Client: The target is a metal ABC transporter ATPase from Burkholderiaceae, with this sequence: MGVGMQIAYLGFAGSAALEAEAGAQLVRLDRFRALISGCHLAIEALHTGNGRRAYDVRLDLITRGNELRPVQRCVGEDAKEAMCRAFTEAERALLALQNGQGKGTAATSPALEPGPHAHH

The starting nanobody, numbered sequentially along its chain, is: EVQLVESGGGLVQAGGSLRLSCAASGFTFSSYAMYWYRQAPGKQRVVVASINKGGKTARSNSVKGRFTISRDNAKNTVYLQMNSLKPEDTAVYYCARVGSLGGPGSGHWGQGTQVTVSS

Co-folded model of the target and the binder:
């Protein structure tokens, strides 16, 4: 069973283009299906005070242990670009988690980076 | 019209319990995942727990073992049982409707219910 996605568009209706981009980005996570069963993607329309629309993209990974692990939120005026950055951060977090779990780990330090705080 | 109405918040002492309810109307409730979010003063809104349309749940690490999300599709209601409350759980709690990729609809949030945990 592959990685599923739950999606919410908040403050706007979304679009077919955003749905297509979300599906394309989800493919990046398929190789981590041993670690996660799904993710929740929320895209919120923001008003910036100068009339320009920005988008706050939040991604939460759902681990096989049923833990929601947040990825650093990404904000931008281009929702597709912000989404791409959020999935890049998710890949980095999952690679770090995979390296800490992939061998029954002999090292005491691999319990290290349960979230993507390193990108702030 | 989609409506999500949270209730059950209040003031409680640390170590206490509360049960939040979210009554949903205006959509096919059983077709959607439901989430609880919270927003502490001065902080960003963050996810606390989720339940998919099949009843499978997930929750953030900060509430593991203390909070339980559930749903009753016959009553169009999602619940958050909060036990062993801590002052850091103080926040406005929102329920949200969430669709599947390729499925219908935008997300919606309710108006929120305040939870205040005194030390």

Consultant: The structures and binding changes here are all computed predictions, not laboratory measurements.

Client: What happens to binding in the S106W candidate?

Consultant: It likely stays put. In the binder's CDR3 loop, Ser106 already rests against the target's Tyr9. Tryptophan keeps that contact and reaches the target's Gly14, while binder Ser100 gains a hydrogen bond to target Gln6. The additions bring no clear benefit, so the starting design remains the template, the one each new candidate is built from and compared with.

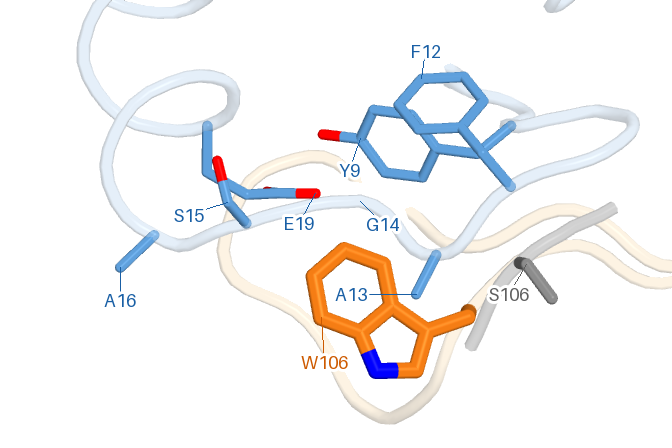
S106W is shown with the old side chain in gray, the new one in orange, and target residues including Tyr9 and Gly14 in blue. Here and below, any dashes link polar atoms that lie close in one sampled model; the text counts only contacts that most of the models share.

Client: How's binding affected by G107S?

Consultant: Very positively, by the prediction. Gly107 in CDR3 only grazes the target's Tyr9. Serine hydrogen-bonds to the Tyr9 backbone and sits against neighboring Ala8, and the binder's framework Arg45 now meets target Leu10. A small polar side chain seems to suit this strand, and replacing glycine may also steady the loop. This candidate becomes the template.

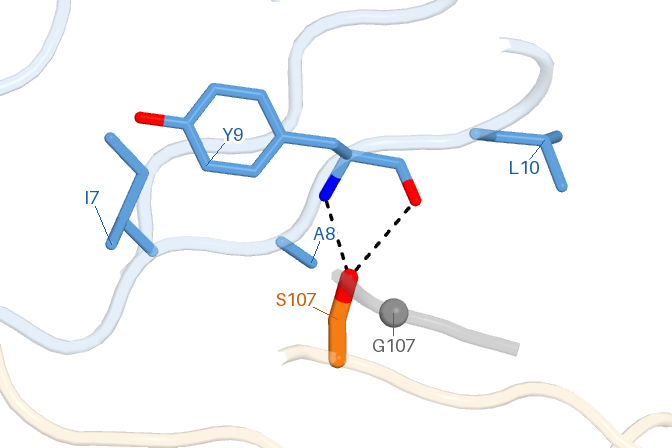
G107S is shown beside target residues Ile7, Ala8, Tyr9 and Leu10.

Client: Tell me plainly whether L101A helps or harms binding.

Consultant: It harms predicted binding badly. Leu101 in CDR3 makes a backbone hydrogen bond with the target's Met5 and lies against that strand residue and against Glu19 and Ala22 on a helix. Alanine loses this hold, merely brushing target Ile7 and Glu19, and binder Arg45 leaves target Leu10. A methyl group is probably too small to fill the space between strand and helix. The template keeps leucine.

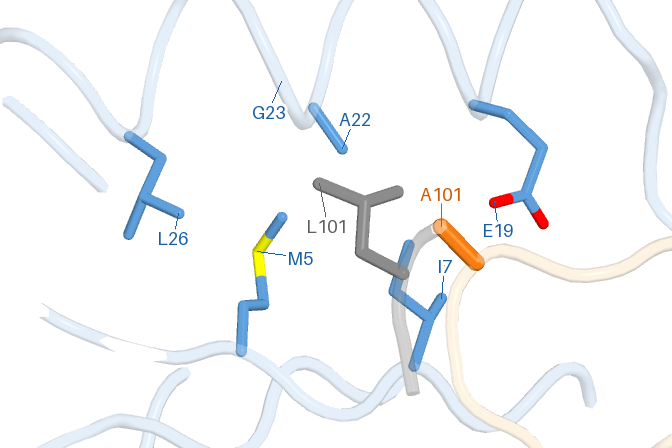
L101A is shown among target residues including Met5, Ile7, Glu19 and Ala22.

Client: Is the R59V candidate worse at binding than the template?

Consultant: Yes, it is predicted to be much worse. Arg59 in CDR2 pairs its backbone with those of target Asn66 and Leu68, and its side chain also bonds to the Asn66 backbone. Valine preserves the pairing but loses the side-chain bond, and binder Gln44 loses contact with target Arg73. Those modest changes don't fully explain so large a drop. Arginine stays.

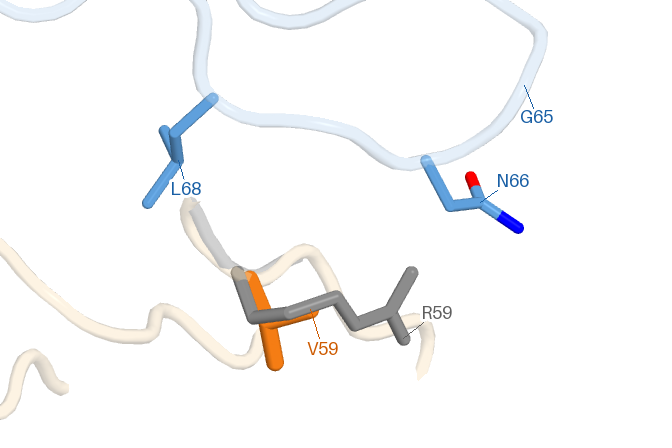
R59V is shown with target residues Gly65, Asn66 and Leu68.

Client: What happens to binding with Y35P and L101I together?

Consultant: It likely goes up. Tyr35 in CDR1 touches the target's Gln6 and His40 and hydrogen-bonds to Gln6. Proline keeps only the His40 contact, while binder Ala33 settles against Gln6. In CDR3, isoleucine only skims target Met5 and Glu19, where leucine sits firmly. These lighter contacts don't account for the gain, and this candidate alone can't separate the mutations. Both enter the template.

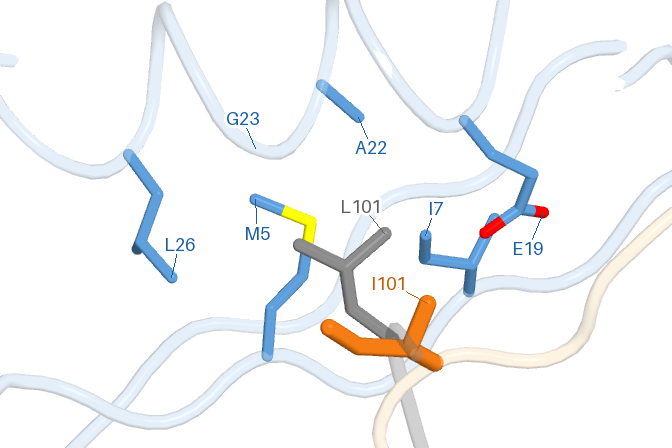
L101I is shown among target residues including Met5, Glu19 and Ala22.

Client: How's binding affected by G99N with G103H?

Consultant: It isn't, really, in the prediction. Both sit in CDR3. Gly99 lightly touches the target strand from Met5 to Ile7, whereas asparagine forms a backbone-to-backbone hydrogen bond with Ile7. Gly103 grazes target Glu19, and histidine there finds no stable partner. The template is unchanged.

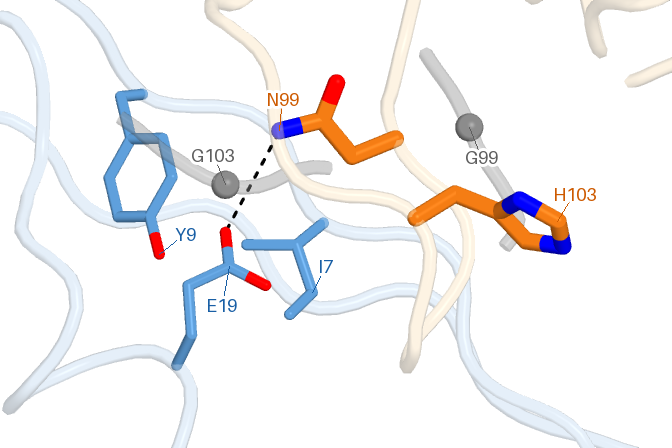
G99N and G103H are shown with target residues Ile7, Tyr9 and Glu19.

Client: Tell me plainly whether A58R with S107L helps or harms.

Consultant: It is expected to harm binding severely. In the template, CDR2's Ala58 nestles against target Asn66 and Leu68, and Ser107 holds target Ala8 and the Tyr9 backbone. The candidate can't be placed reliably on the target, so there are no new contacts to interpret. Crowding at either small position is plausible, and leucine lacks serine's hydroxyl, but neither mutation can be singled out. Both are dropped.

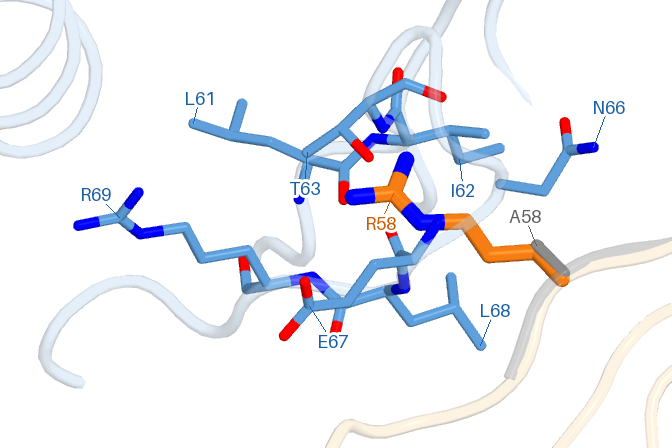
A58R is shown with the candidate laid onto the template's pose, near target residues including Ile62, Asn66 and Leu68.

Client: Is the candidate with G99T and G105R worse at binding than the template?

Consultant: No, their predicted binding is comparable. Thr99 lies against target Ile7 and pairs with its backbone. Position 105, also in CDR3, goes from brushing target Ala13 to contacting Ser15 and Ala16 and forming a salt bridge with Glu19. Binder Ser107 gains contact with target Tyr9, but binder Asn61 and Val98 let go of target Glu67 and His40, respectively. Gains and losses may cancel, and neither mutation is kept.

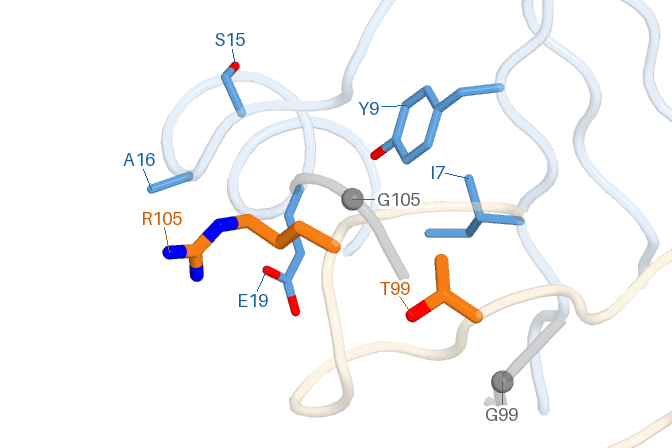
G99T and G105R are shown near target residues including Ile7, Ser15, Ala16 and Glu19, with the template laid onto the new pose.

Client: What happens to binding with G102K and S107G?

Consultant: It likely falls steeply. CDR3 position 102 has no lasting target contact as either glycine or lysine. Removing Ser107 gives up target Ala8 and the bond to the Tyr9 backbone. Binder Arg45 also loses target Leu10, and binder Val98 loses target His40. Given the G107S result, the missing serine is the probable cause, though the lysine may contribute. The template stands.

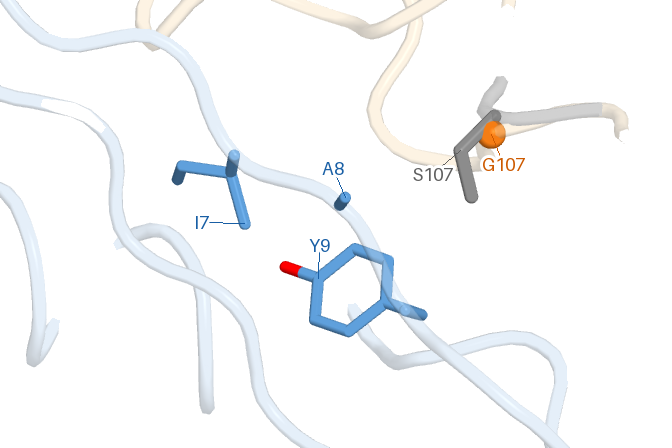
S107G is shown beside target residues Ile7, Ala8 and Tyr9.

Client: How's binding affected by V98W?

Consultant: Very negatively, as modelled. Val98 in CDR3 fits against the target's Gln6, Ile7, Ala8 and His40. Tryptophan loses Ile7, and binder Pro35 and Tyr37 both come away from His40, breaking Tyr37's hydrogen bond. The large ring probably pushes its neighbors off a surface that compact valine lets them share. Valine stays.

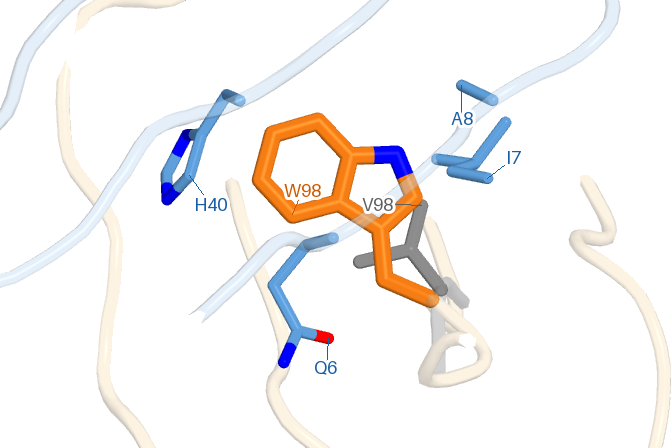
V98W is shown with target residues Gln6, Ile7, Ala8 and His40.

Client: Tell me plainly whether S107Y helps or harms.

Consultant: It harms predicted binding a great deal. Tyrosine still bonds to the target's Tyr9 backbone, adds a bond to the Phe12 backbone, and leans on Tyr9 and Ala13. However, neither it nor binder Val98 now rests on target Ala8, and binder Ser50 replaces Tyr37 at target His40. The extra bulk seems to disturb the close fit along the strand, despite the new bonds. The template keeps serine.

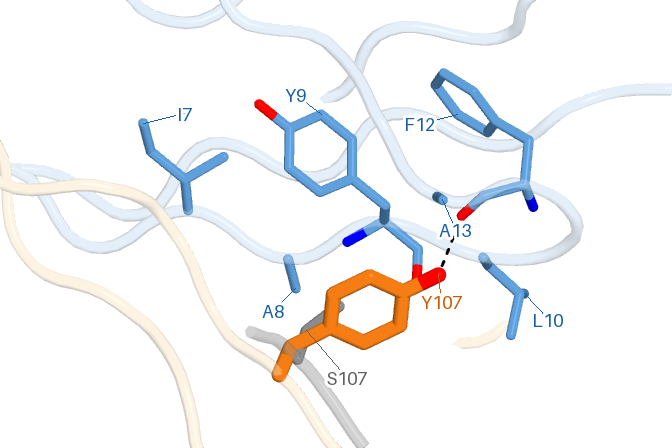
S107Y is shown with target residues including Ala8, Tyr9, Phe12 and Ala13.

Client: Is the candidate with G103H and G105L worse at binding than the template?

Consultant: No, they're predicted to be similar. His103 gives up glycine's faint touch on target Glu19, and Leu105 trades a glancing contact with target Ala13 for one with Tyr9. Elsewhere, binder Pro104 meets Glu19, and Arg59's side chain bonds to the target's Asn66 backbone. Binder Asn61, Val98 and Ser107 lose target Glu67, His40 and Ala8, respectively. Neither new side chain finds a firm hold, and neither is carried forward.

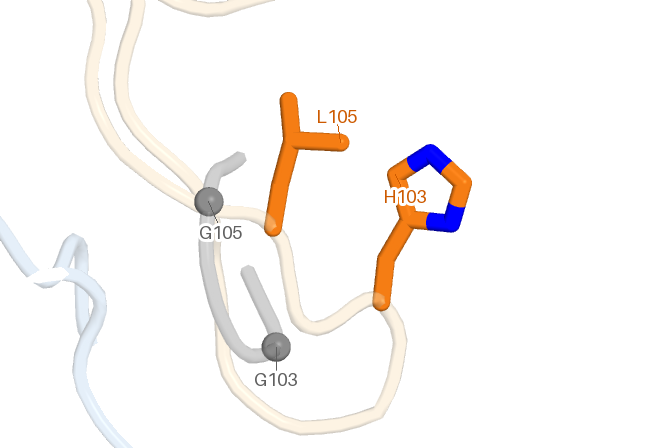
G103H and G105L are shown with the template laid onto the new pose and no target residue close enough to draw.

Client: What happens to binding in the G99K candidate?

Consultant: It likely goes up. Where glycine only skims the target strand, lysine pairs with the Ile7 backbone and reaches the helix, lying against Glu19 and forming a salt bridge with it. Binder Ser100 bonds to target Gln6, and binder Ser50 takes over target His40 from Tyr37 and Val47. The Asn99 and Thr99 candidates make the same backbone bond without a gain, which points to lysine's reach and charge, although each of those carries another mutation. G99K joins the template.

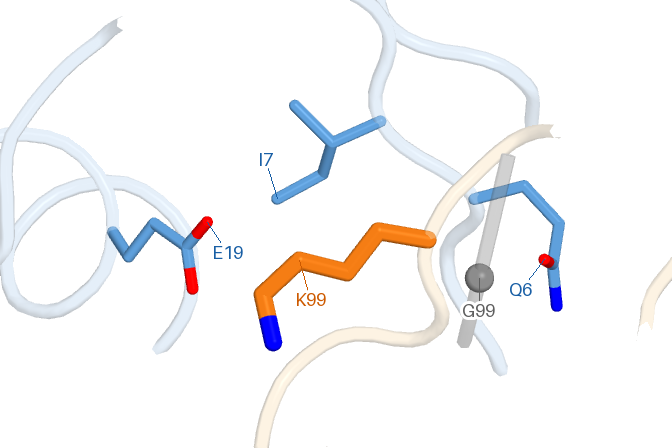
G99K is shown with target residues Gln6, Ile7 and Glu19.

Client: How's binding affected by P35Y?

Consultant: Negatively, by the prediction. Proline touches only target His40, while tyrosine also contacts and hydrogen-bonds to Gln6. Binder Tyr37 returns to His40, and Arg59's side chain bonds to the target's Asn66 backbone, but binder Ala33 loses Gln6 and Ser50 loses His40. Proline may let its neighbors fit better. This single mutation shows that it is favored over tyrosine in this template, so it stays.

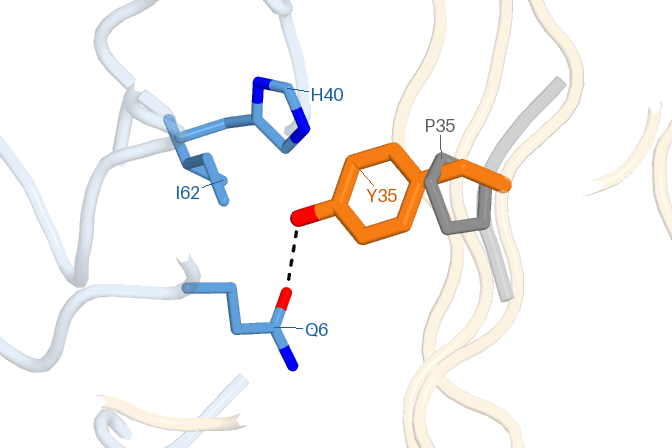
P35Y is shown with target residues Gln6, His40 and Ile62.

Client: Tell me plainly whether K99N helps or harms.

Consultant: It is expected to harm binding. Asparagine retains the backbone bond with target Ile7, but it is shorter and uncharged, and the salt bridge to Glu19 disappears. Binder Ile101 also loses Glu19 and Ser100 loses its bond to target Gln6, though Val98 regains target Ala8. This supports the idea that lysine's side chain matters beyond the backbone pairing. Lysine stays.

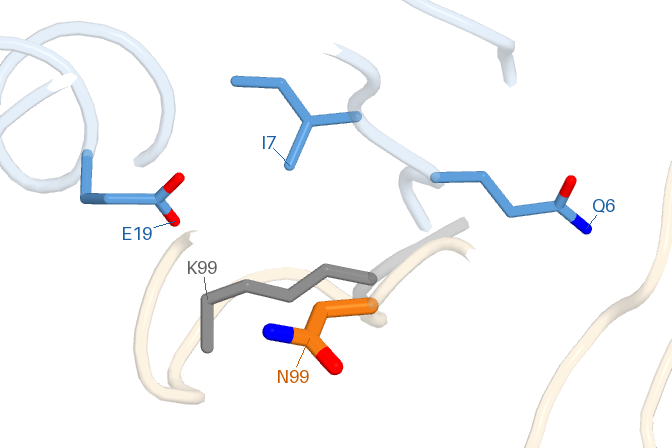
K99N is shown with target residues Gln6, Ile7 and Glu19.

Client: Is the candidate with R59Y and I101L worse at binding than the template?

Consultant: No, their computed binding is comparable. Tyr59 keeps arginine's backbone pairing with target Asn66 and Leu68. In this template, Ile101 bonds to the target's Met5 backbone and sits among Met5, Ile7, Glu19, Ala22 and Gly23, and leucine keeps all of that except Ala22. Both mutations seem tolerated, at least together, but the template is unchanged.

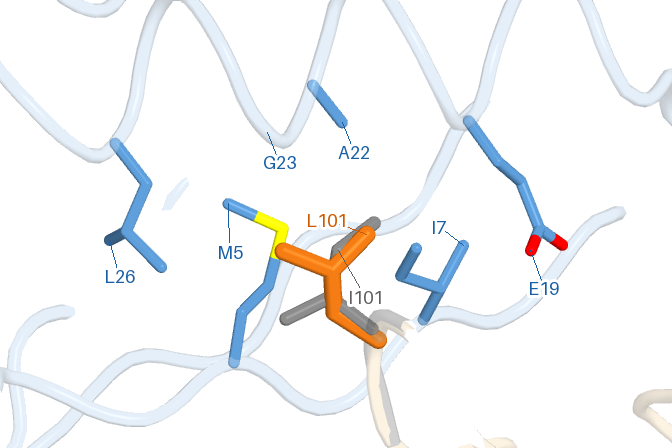
I101L is shown among target residues including Met5, Ile7, Glu19, Ala22 and Gly23.

Client: Which design ranks highest overall?

Consultant: The one carrying Y35P, G99K, L101I and G107S. It is predicted to bind far better than the start, and its interface is modelled with confidence. Its sequence is: EVQLVESGGGLVQAGGSLRLSCAASGFTFSSYAMPWYRQAPGKQRVVVASINKGGKTARSNSVKGRFTISRDNAKNTVYLQMNSLKPEDTAVYYCARVKSIGGPGSSHWGQGTQVTVSS

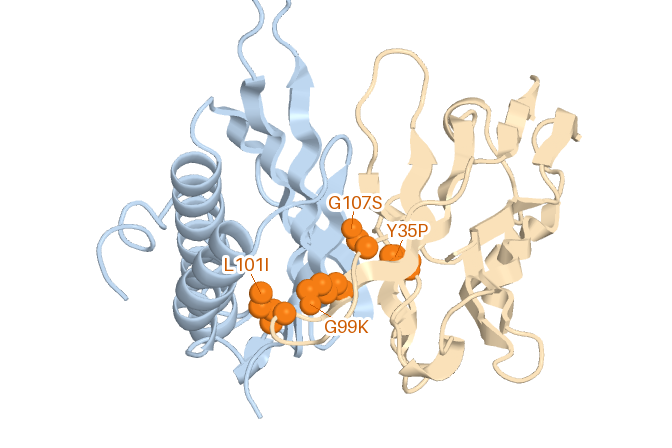
The whole complex is shown with the target in pale blue, the binder in pale orange, and the Y35P, G99K, L101I and G107S side chains as orange spheres.

Client: What does this target want from a binder?

Consultant: The predictions favor a CDR3 that follows the target strand from Met5 to Tyr9 and reaches the nearby helix. That means a compact valine at binder position 98, a long, positive lysine at 99 for target Glu19, isoleucine or leucine at 101 between strand and helix, and a small serine at 107 to bond with the Tyr9 backbone. Mutations at binder positions 103, 105 and 106 make little difference in the candidates compared.

Outside CDR3, they favor proline over tyrosine at 35, against target His40. The best design also keeps Ala58 and the backbone of residue 59 against target Asn66 and Leu68. Arginine suits 59 and tyrosine appears tolerated, but valine does not. The predictions argue against shrinking 101 to alanine, leaving 107 as glycine, or putting bulky rings at 98 or 107, even when a ring adds a hydrogen bond.